# Nanobody mutations against a Nocardioides HNH protein

The target is an HNH endonuclease signature motif containing protein from Nocardioides, possibly one domain of it.

Target sequence: MGRVGTTHTPVTADTIRTWCGTADHLVIKPVIDLHDHIHVDAYEVPDRIKEHLTLRDHTCVFPWCTRPAQSCDTDHVHPFESGGETSTDNTAPLCRRHHRAKAHGRWKLTALSPGSYLWRTPHGLHLRRDHTGTTLLPTSGHT

Starting nanobody, numbered sequentially along the chain: EVQLVESGGGVVQPGGSLRLSCVASRITSDEDVIAWYRQTPGNQRDWLATIINPSQINYADSVKGRFTVSRDNAKNTVYLQMNSLRPEDTALYYCRDKEYYYWGQGTLVTVSS

In silico complex, binder last:
Amino acid sequence: MGRVGTTHTPVTADTIRTWCGTADHLVIKPVIDLHDHIHVDAYEVPDRIKEHLTLRDHTCVFPWCTRPAQSCDTDHVHPFESGGETSTDNTAPLCRRHHRAKAHGRWKLTALSPGSYLWRTPHGLHLRRDHTGTTLLPTSGHT
Amino acid sequence: EVQLVESGGGVVQPGGSLRLSCVASRITSDEDVIAWYRQTPGNQRDWLATIINPSQINYADSVKGRFTVSRDNAKNTVYLQMNSLRPEDTALYYCRDKEYYYWGQGTLVTVSS
Repeated sequence: MGRVGTTHTPVTADTIRTWCGTADHLVIKPVIDLHDHIHVDAYEVPDRIKEHLTLRDHTCVFPWCTRPAQSCDTDHVHPFESGGETSTDNTAPLCRRHHRAKAHGRWKLTALSPGSYLWRTPHGLHLRRDHTGTTLLPTSGHT
Repeated sequence: EVQLVESGGGVVQPGGSLRLSCVASRITSDEDVIAWYRQTPGNQRDWLATIINPSQINYADSVKGRFTVSRDNAKNTVYLQMNSLRPEDTALYYCRDKEYYYWGQGTLVTVSS
């Protein structure tokens, strides 16, 4: 019995295609391309988007936060009530504390690209959060 | 409401170049976050590139080295320079304001012999 076990390393579509062509008996789990845009026409965030965010972001995306994504709220970066879509492009994991910090309006979050985020602090600093961590960015001189 | 207008699409041979423009009626600052996407029939939109300010531009791996984003704030315009075009780049191209959730109308790029 051929089996792709549970691993922490993503398996690409090309790899799965090769395995399918050479194996007698194979158990395959779908590979999720973390740059894929998944969208639904509803407020409720489906499990497939939540699972995607867990794999893409791993943790709360607030600067320096390490809370596991599985323990986070799923935040609509641009609010749904203001026209924000329910999609992998417009959602990110935020732990309860940092979700509240964003909701109070003093911290501004913008999704730059899959897995990359811009935070604007209450004091005018710009911080980029991605898989390499948190980086202070130069500002344009506005606060 | 802010409107986004894409232009510059057309038909080009493989290996050719095109420059797309994204003009917004109300963008005027380095603080606006503009992203380019593309979409083929029956598929969802793919992210291509994002520009925050002159020092922060990010690209998808599929276009890095071939596509370049730039911004001219005096003209409220963001450009997508597409070089070394391939048939796989045939798509409807969109720009989007990431902070105010606006989509443009799209401009069609066709790469064919």

All structures and binding effects here are computed predictions; none is a measurement.

## CDR2 and its neighbouring loops

The first design makes Gln56Ile in the binder's CDR2, where the glutamine hydrogen-bonds to target Arg128 and rests against target Leu137. As far as binding goes, the mutation is predicted to be detrimental, so it is dropped. The complex can no longer be modelled reliably. Isoleucine cannot hydrogen-bond through its side chain, which suggests that the polar link to the arginine matters.

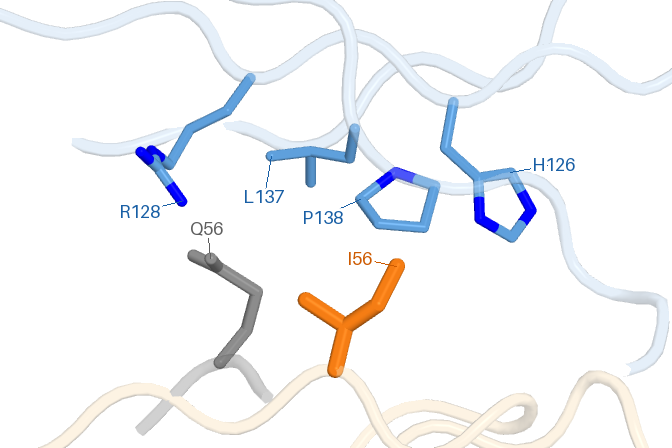
Gln56Ile with target Arg128 and Leu137, showing the old side chain in gray, the new one in orange and target residues in blue. These views use one predicted model apiece and draw its polar contacts as dashes; only those that persist from model to model count as bonds in the text.

Next come Thr50Ala, Ser55Lys and Lys98Ala. Binder Thr50 lies against target Leu112 and hydrogen-bonds to its backbone, Ser55 has no steady partner, and Lys98 in CDR3 grazes target residues Thr110 to Leu112. Engineered into the starting design, the three loosen predicted binding and are discarded. The binder's placement becomes uncertain. Losing the threonine hydroxyl is a plausible cause, though no mutation is tested alone.

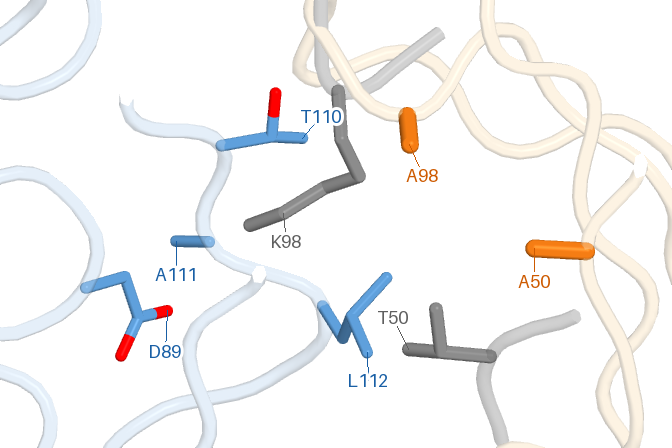
Lys98Ala and Thr50Ala with target Asp89, Thr110, Ala111 and Leu112.

Another design combines Glu31Gln and Val33Ala in CDR1 with Ser55Asn. Binder Glu31 holds target Arg120 through a salt bridge and a backbone hydrogen bond, and also bonds to target His126. Val33 sits against target Thr110, while Ser55 has no regular contact. If these mutations were made, binding would probably be severely compromised, so the starting design stays. No dependable binding arrangement emerges. Removing a charge and trimming a hydrophobic contact could both contribute.

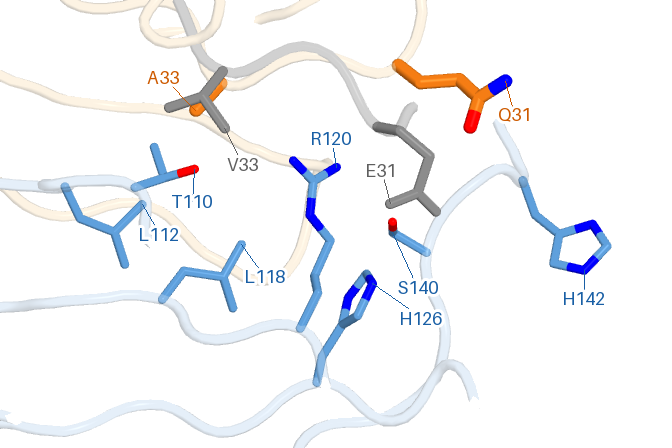
Glu31Gln and Val33Ala with target Thr110, Arg120 and His126.

## CDR3 and CDR2, from target His78 to Pro138

Tyr100Asn changes a CDR3 residue that only brushes target His78. For binding, it is predicted to be beneficial, and this becomes the best design so far. The asparagine brushes the same histidine, so the contacts do not explain the gain.

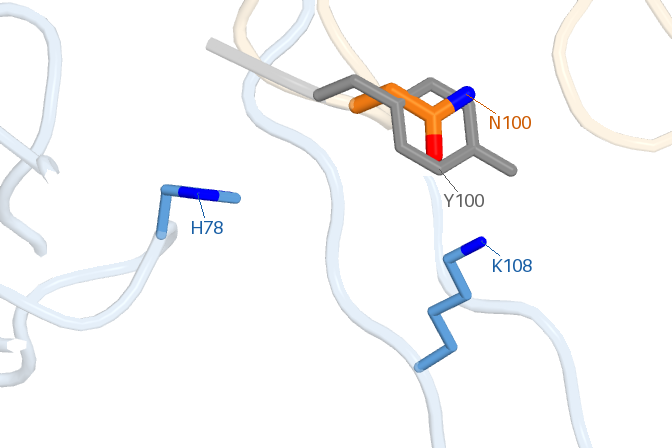
Tyr100Asn with target His78 and Lys108.

On that background come Thr50Val, Ser55Ala and Tyr101Thr. Binder Thr50 bonds to the backbone of target Leu112, and Ser55 has no fixed partner. Tyr101 lies across target His78, Gly83, Gly84 and Asn90 and bonds to the backbone of target Glu85. Together the mutations loosen predicted binding and are not kept. The binder docks differently: Val50 touches target Leu112 without the hydrogen bond, Ala55 grazes target Ser140, and Thr101 keeps only target His78. Valine has threonine's shape but no hydroxyl, which may matter, although the shifted docking makes blame hard to assign.

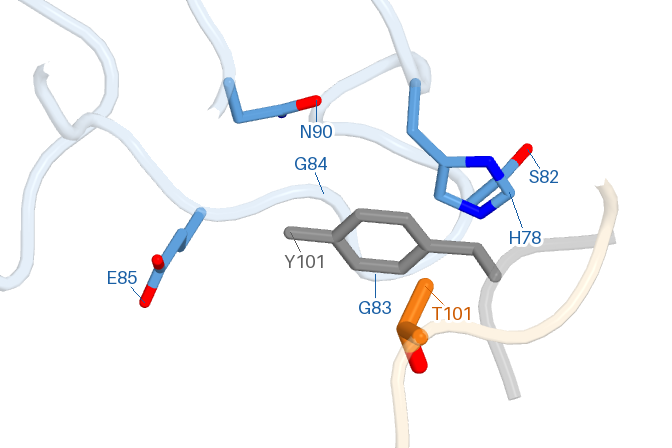
Tyr101Thr with target His78, Gly83, Gly84, Glu85 and Asn90.

The next design makes Ile52Leu, Asn53Tyr and Glu99Asp. Binder Ile52 contacts target Leu112, Asn53 skims target Pro138, and Glu99 leans on target Thr110 while pairing with target Arg120. With all three made, binding would probably be improved, and they are carried forward. Leu52 now meets target Leu118. Tyr53 lies along target Pro138 and Thr139 and bonds to the proline's backbone, while the shorter Asp99 keeps the salt bridge and adds a hydrogen bond to target Thr110. Any of these could supply the gain.

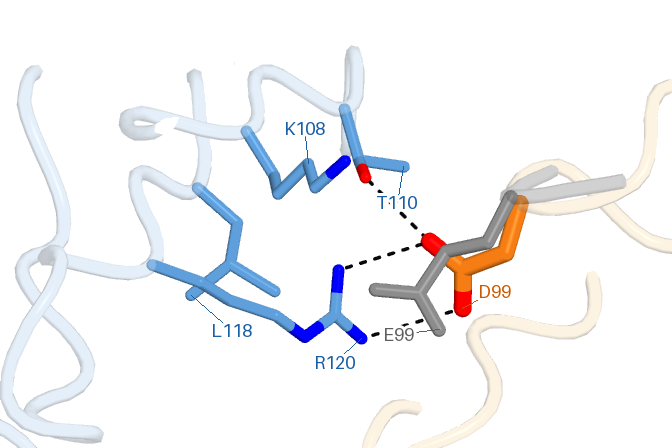
Glu99Asp with target Thr110 and Arg120.

Tyr101Gly removes the binder ring that covers target His78, Gly83 to Glu85 and Asn90. As far as binding goes, it is predicted to be neutral, so the tyrosine stays for now. Glycine hardly reaches target His78. In the binder's framework, Tyr37 loses target Asp89, Trp47 loses target His35, and Gln44 gains target His39. Despite its broad footprint, the tyrosine seems to contribute little overall.

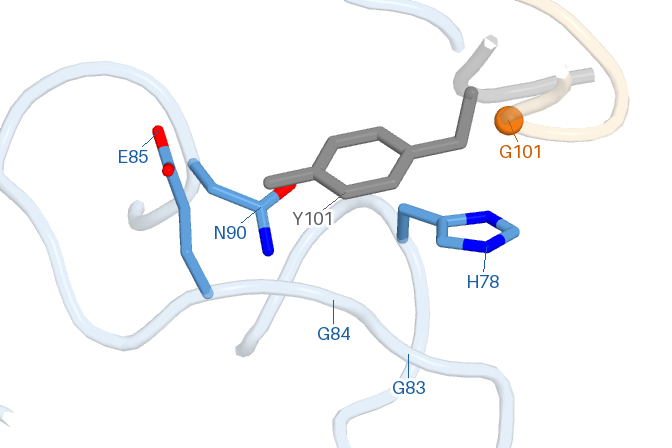
Tyr101Gly with target His78, Gly83, Gly84, Glu85 and Asn90.

Leu52Ile and Asn100Glu alter the binder's contact with target Leu118 and its light touch on target His78, respectively. Engineered into the best design so far, the pair loosens predicted binding and is dropped. Ile52 reaches both target Leu112 and Leu118, and Glu100 still just grazes the histidine. However, binder Tyr37 and Trp47 lose some packing, and Tyr101 loses its bond to the backbone of target Glu85. The altered branching or the new charge may nudge the binder out of position.

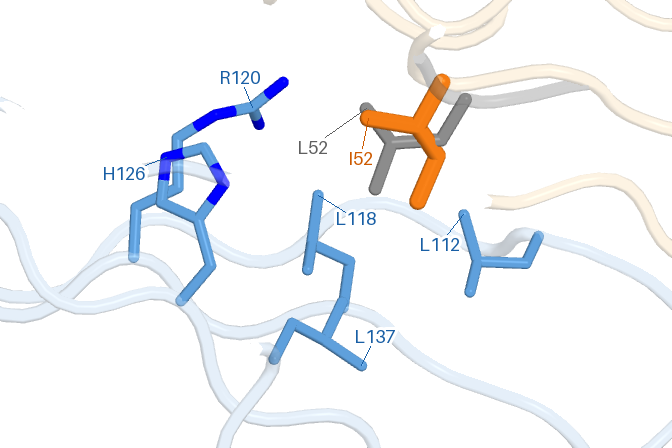
Leu52Ile with target Leu112 and Leu118.

## The target's Thr110 strand, Asp89 and the His78 loop

Asp32Ile, Val33Tyr and Lys98Asn come next. Binder Asp32 has no steady contact, Val33 sits against target Thr110 and Leu112, and Lys98 now forms a salt bridge with target Asp89 and touches target Ala111. If these were made, binding would probably be badly compromised, so none is kept. The model cannot settle on a placement. Tyrosine may be too bulky for the valine's spot, and asparagine cannot supply lysine's charge.

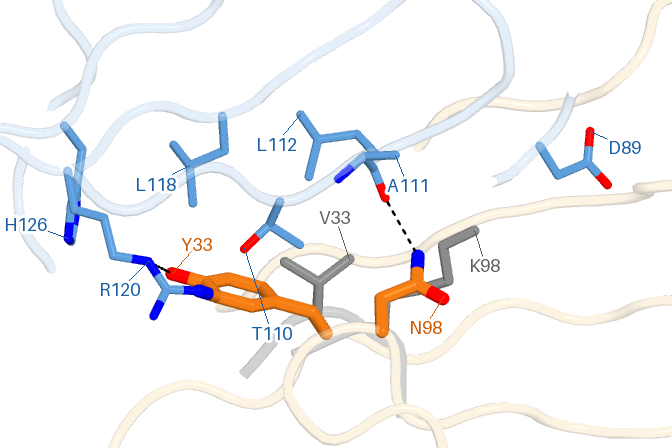
Val33Tyr and Lys98Asn with target Asp89, Thr110, Ala111 and Leu112.

Tyr101Glu again replaces the binder ring spread over target His78, Gly83 to Glu85 and Asn90. Its predicted effect on binding is detrimental, and it is discarded. Glutamate keeps only target His78, while binder Tyr37 loses target Asp89 and binder Trp47 loses target His35. Glycine gives up those same framework contacts without a penalty, so the likelier problem is a negative charge near target Glu85 and Asp89.

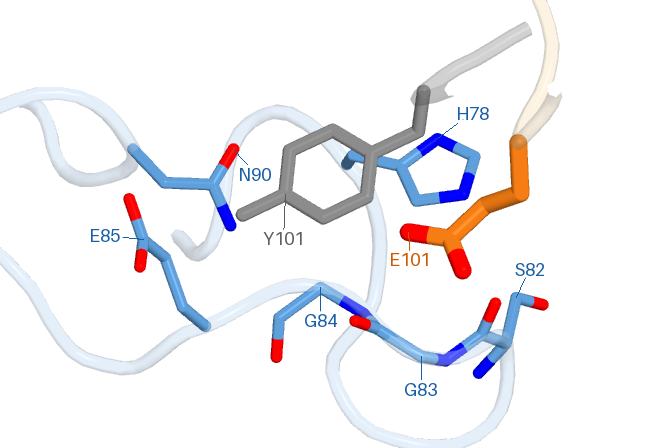
Tyr101Glu with target His78, Glu85 and Asn90.

Another design joins Glu31Leu and Asp32Glu with Tyr101Gly. Here binder Glu31 bonds through its backbone to target Arg120 and touches target His126, Asp32 has no regular partner, and Tyr101 covers the patch around target His78. Added to the best design so far, the set roughly preserves predicted binding and is not adopted. Leu31 makes no lasting contact, but Glu32 forms a salt bridge with target Arg120, and the Gly101 backbone bonds to target His78. These new links may offset the losses.

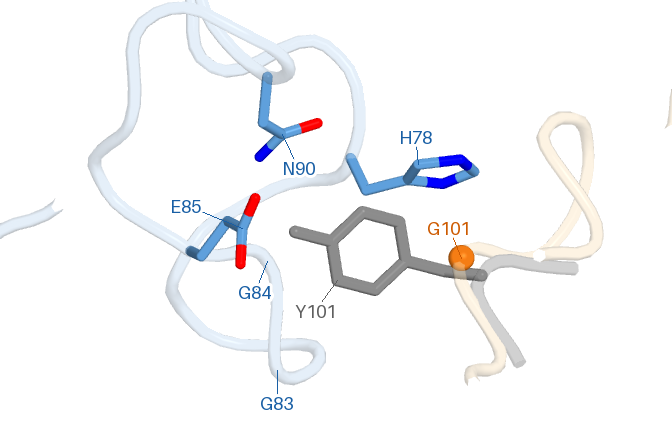
Tyr101Gly with target His78, Gly83, Gly84, Glu85 and Asn90.

Tyr101Gly is then paired with Lys98Arg, so the ring over target His78 goes and the lysine contacting target Asp89 and Ala111 changes. With both made, binding would probably be improved, and this becomes the best design so far. Arg98 keeps the lysine's contacts and adds a hydrogen bond to the backbone of target Asp89, while Gly101 only skims target His78. Binder Gln44 gains target His39 and Tyr53 gains target Leu137, though Trp47 loses target His35. Since Tyr101Gly alone is neutral on this background, the arginine, with its extra hydrogen-bond donors, is the likely source of the gain.

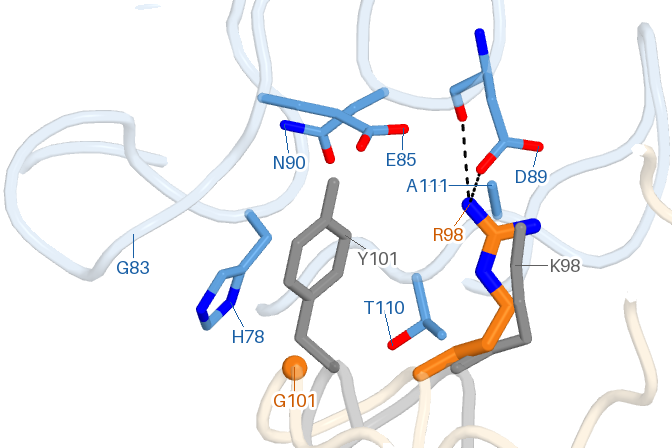
Tyr101Gly and Lys98Arg with target His78, Asp89 and Ala111.

Thr50Gly, Asn58Ser and Arg98Gln change the binder residues that contact target Leu112, Ser113 and Asp89, respectively. As far as binding goes, the combination is predicted to be detrimental, and it is dropped. Gly50 and Ser58 make only glancing contact. Gln98 bonds to the backbone of target Ala111 but leaves target Asp89, as does binder Tyr37. Losing both the salt bridge and the threonine's hydrogen bond probably explains the decline.

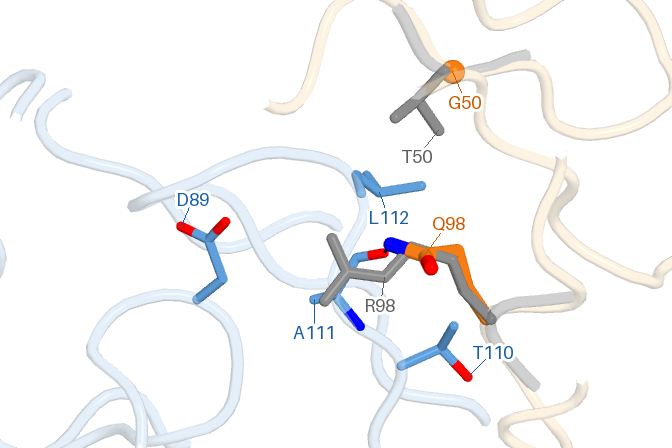
Arg98Gln and Thr50Gly with target Asp89, Ala111 and Leu112.

## Target His126 and the C-terminal tail

The next design makes Glu31Ile, Tyr53Trp and Gly101Tyr. Binder Glu31 now contacts target Arg120, His126 and Ser140. Tyr53 bonds to target His126 and the Pro138 backbone while lying along target Leu137 to Thr139, and Gly101 grazes target His78. Engineered into the best design so far, these mutations sharply loosen predicted binding and are discarded. Ile31 has no steady partner, and Trp53 touches only target His142. Tyr101 regains its old patch and binder Asp32 pairs with target Arg120, but this evidently falls short. Disrupting both neighbours of target His126 at once may be the problem.

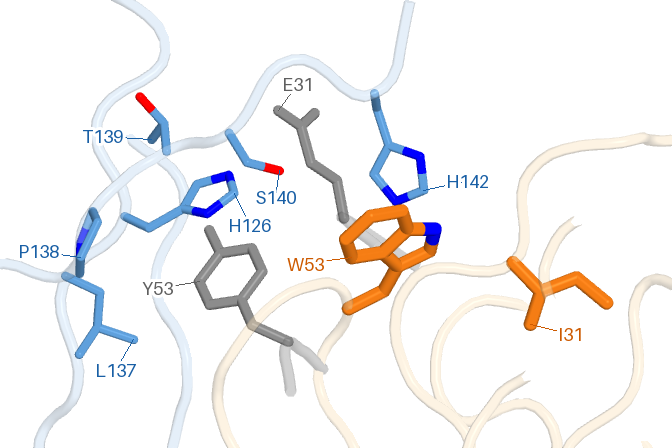
Tyr53Trp and Glu31Ile with target His126, Pro138, Ser140 and His142.

Thr50Ser and Tyr53Ser shrink the binder residues facing target Leu112 and target His126 and Leu137 to Thr139, respectively. If both were made, binding would probably be about unchanged, so the best design so far stands. Ser50 keeps the hydrogen bond to the backbone of target Leu112, while Ser53 has no steady contact. This suggests that the hydroxyl matters more than the methyl at position 50, and that the ring at 53 is dispensable.

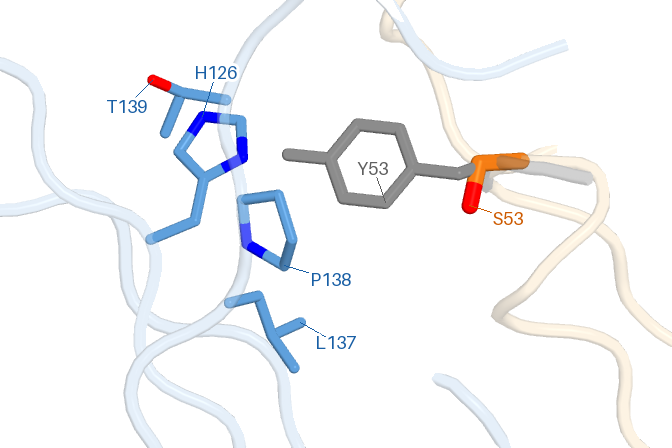
Tyr53Ser with target His126, Leu137, Pro138 and Thr139.

Asp30Tyr and Tyr53Arg replace a binder aspartate that brushes target Ser140 and the same tyrosine beside target His126 and Pro138. For binding, the pair is predicted to be neutral, and it is not carried forward. Tyr30 finds no regular partner. Arg53 loses the ring's packing but keeps the hydrogen bonds to target His126 and the Pro138 backbone, again suggesting a tolerant position.

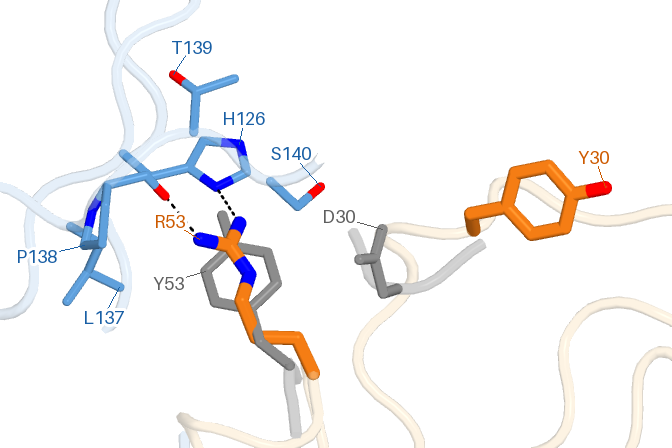
Tyr53Arg and Asp30Tyr with target His126, Pro138 and Ser140.

## What this target wants from a binder

The best design overall carries Ile52Leu, Asn53Tyr, Lys98Arg, Glu99Asp, Tyr100Asn and Tyr101Gly. It is predicted to bind far better than the start, with a confidently modelled interface.

Final sequence: EVQLVESGGGVVQPGGSLRLSCVASRITSDEDVIAWYRQTPGNQRDWLATILYPSQINYADSVKGRFTVSRDNAKNTVYLQMNSLRPEDTALYYCRDRDNGYWGQGTLVTVSS

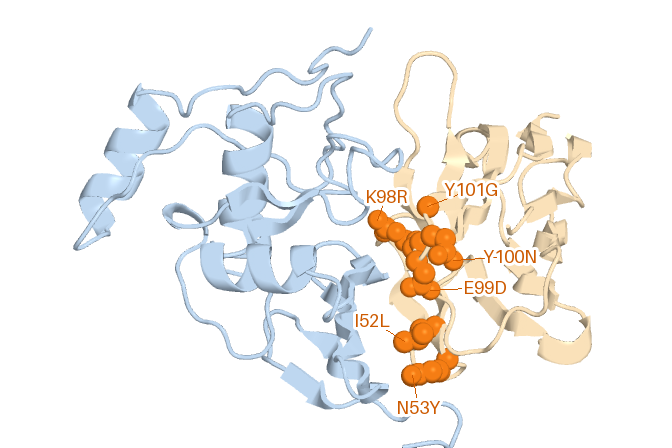
The final complex, with the target in pale blue, the binder in pale orange and the side chains that differ from the start as orange spheres.

The predictions favor complementary charges in CDR3. Binder Arg96 and Arg98 pair with target Asp89, supported by framework Tyr37, and binder Asp99 engages target Arg120 and Thr110.

Against the target's strands, they favor a hydroxyl at binder position 50 for the backbone of target Leu112, and a polar Gln56 for target Arg128. Modest hydrophobic side chains suit binder positions 33 and 52, with valine against target Thr110 and Leu112 and leucine against target Leu118. Binder Trp47 and Asn58 add contact at target Ser113.

The edges look more forgiving. Binder Glu31 reaches target Arg120, His126 and Ser140, though leucine there is tolerated alongside Asp32Glu and Tyr101Gly. Position 53 accepts tyrosine, serine or arginine in the combinations tried, position 100 favors asparagine over tyrosine, and position 101 needs no side chain.

The predictions argue most directly against isoleucine at 56 and glutamate at 101. Designs that lose the hydroxyl at 50, lose the positive charge at 98 or resize Val33 also all fare worse, though each carries other mutations that could share the blame.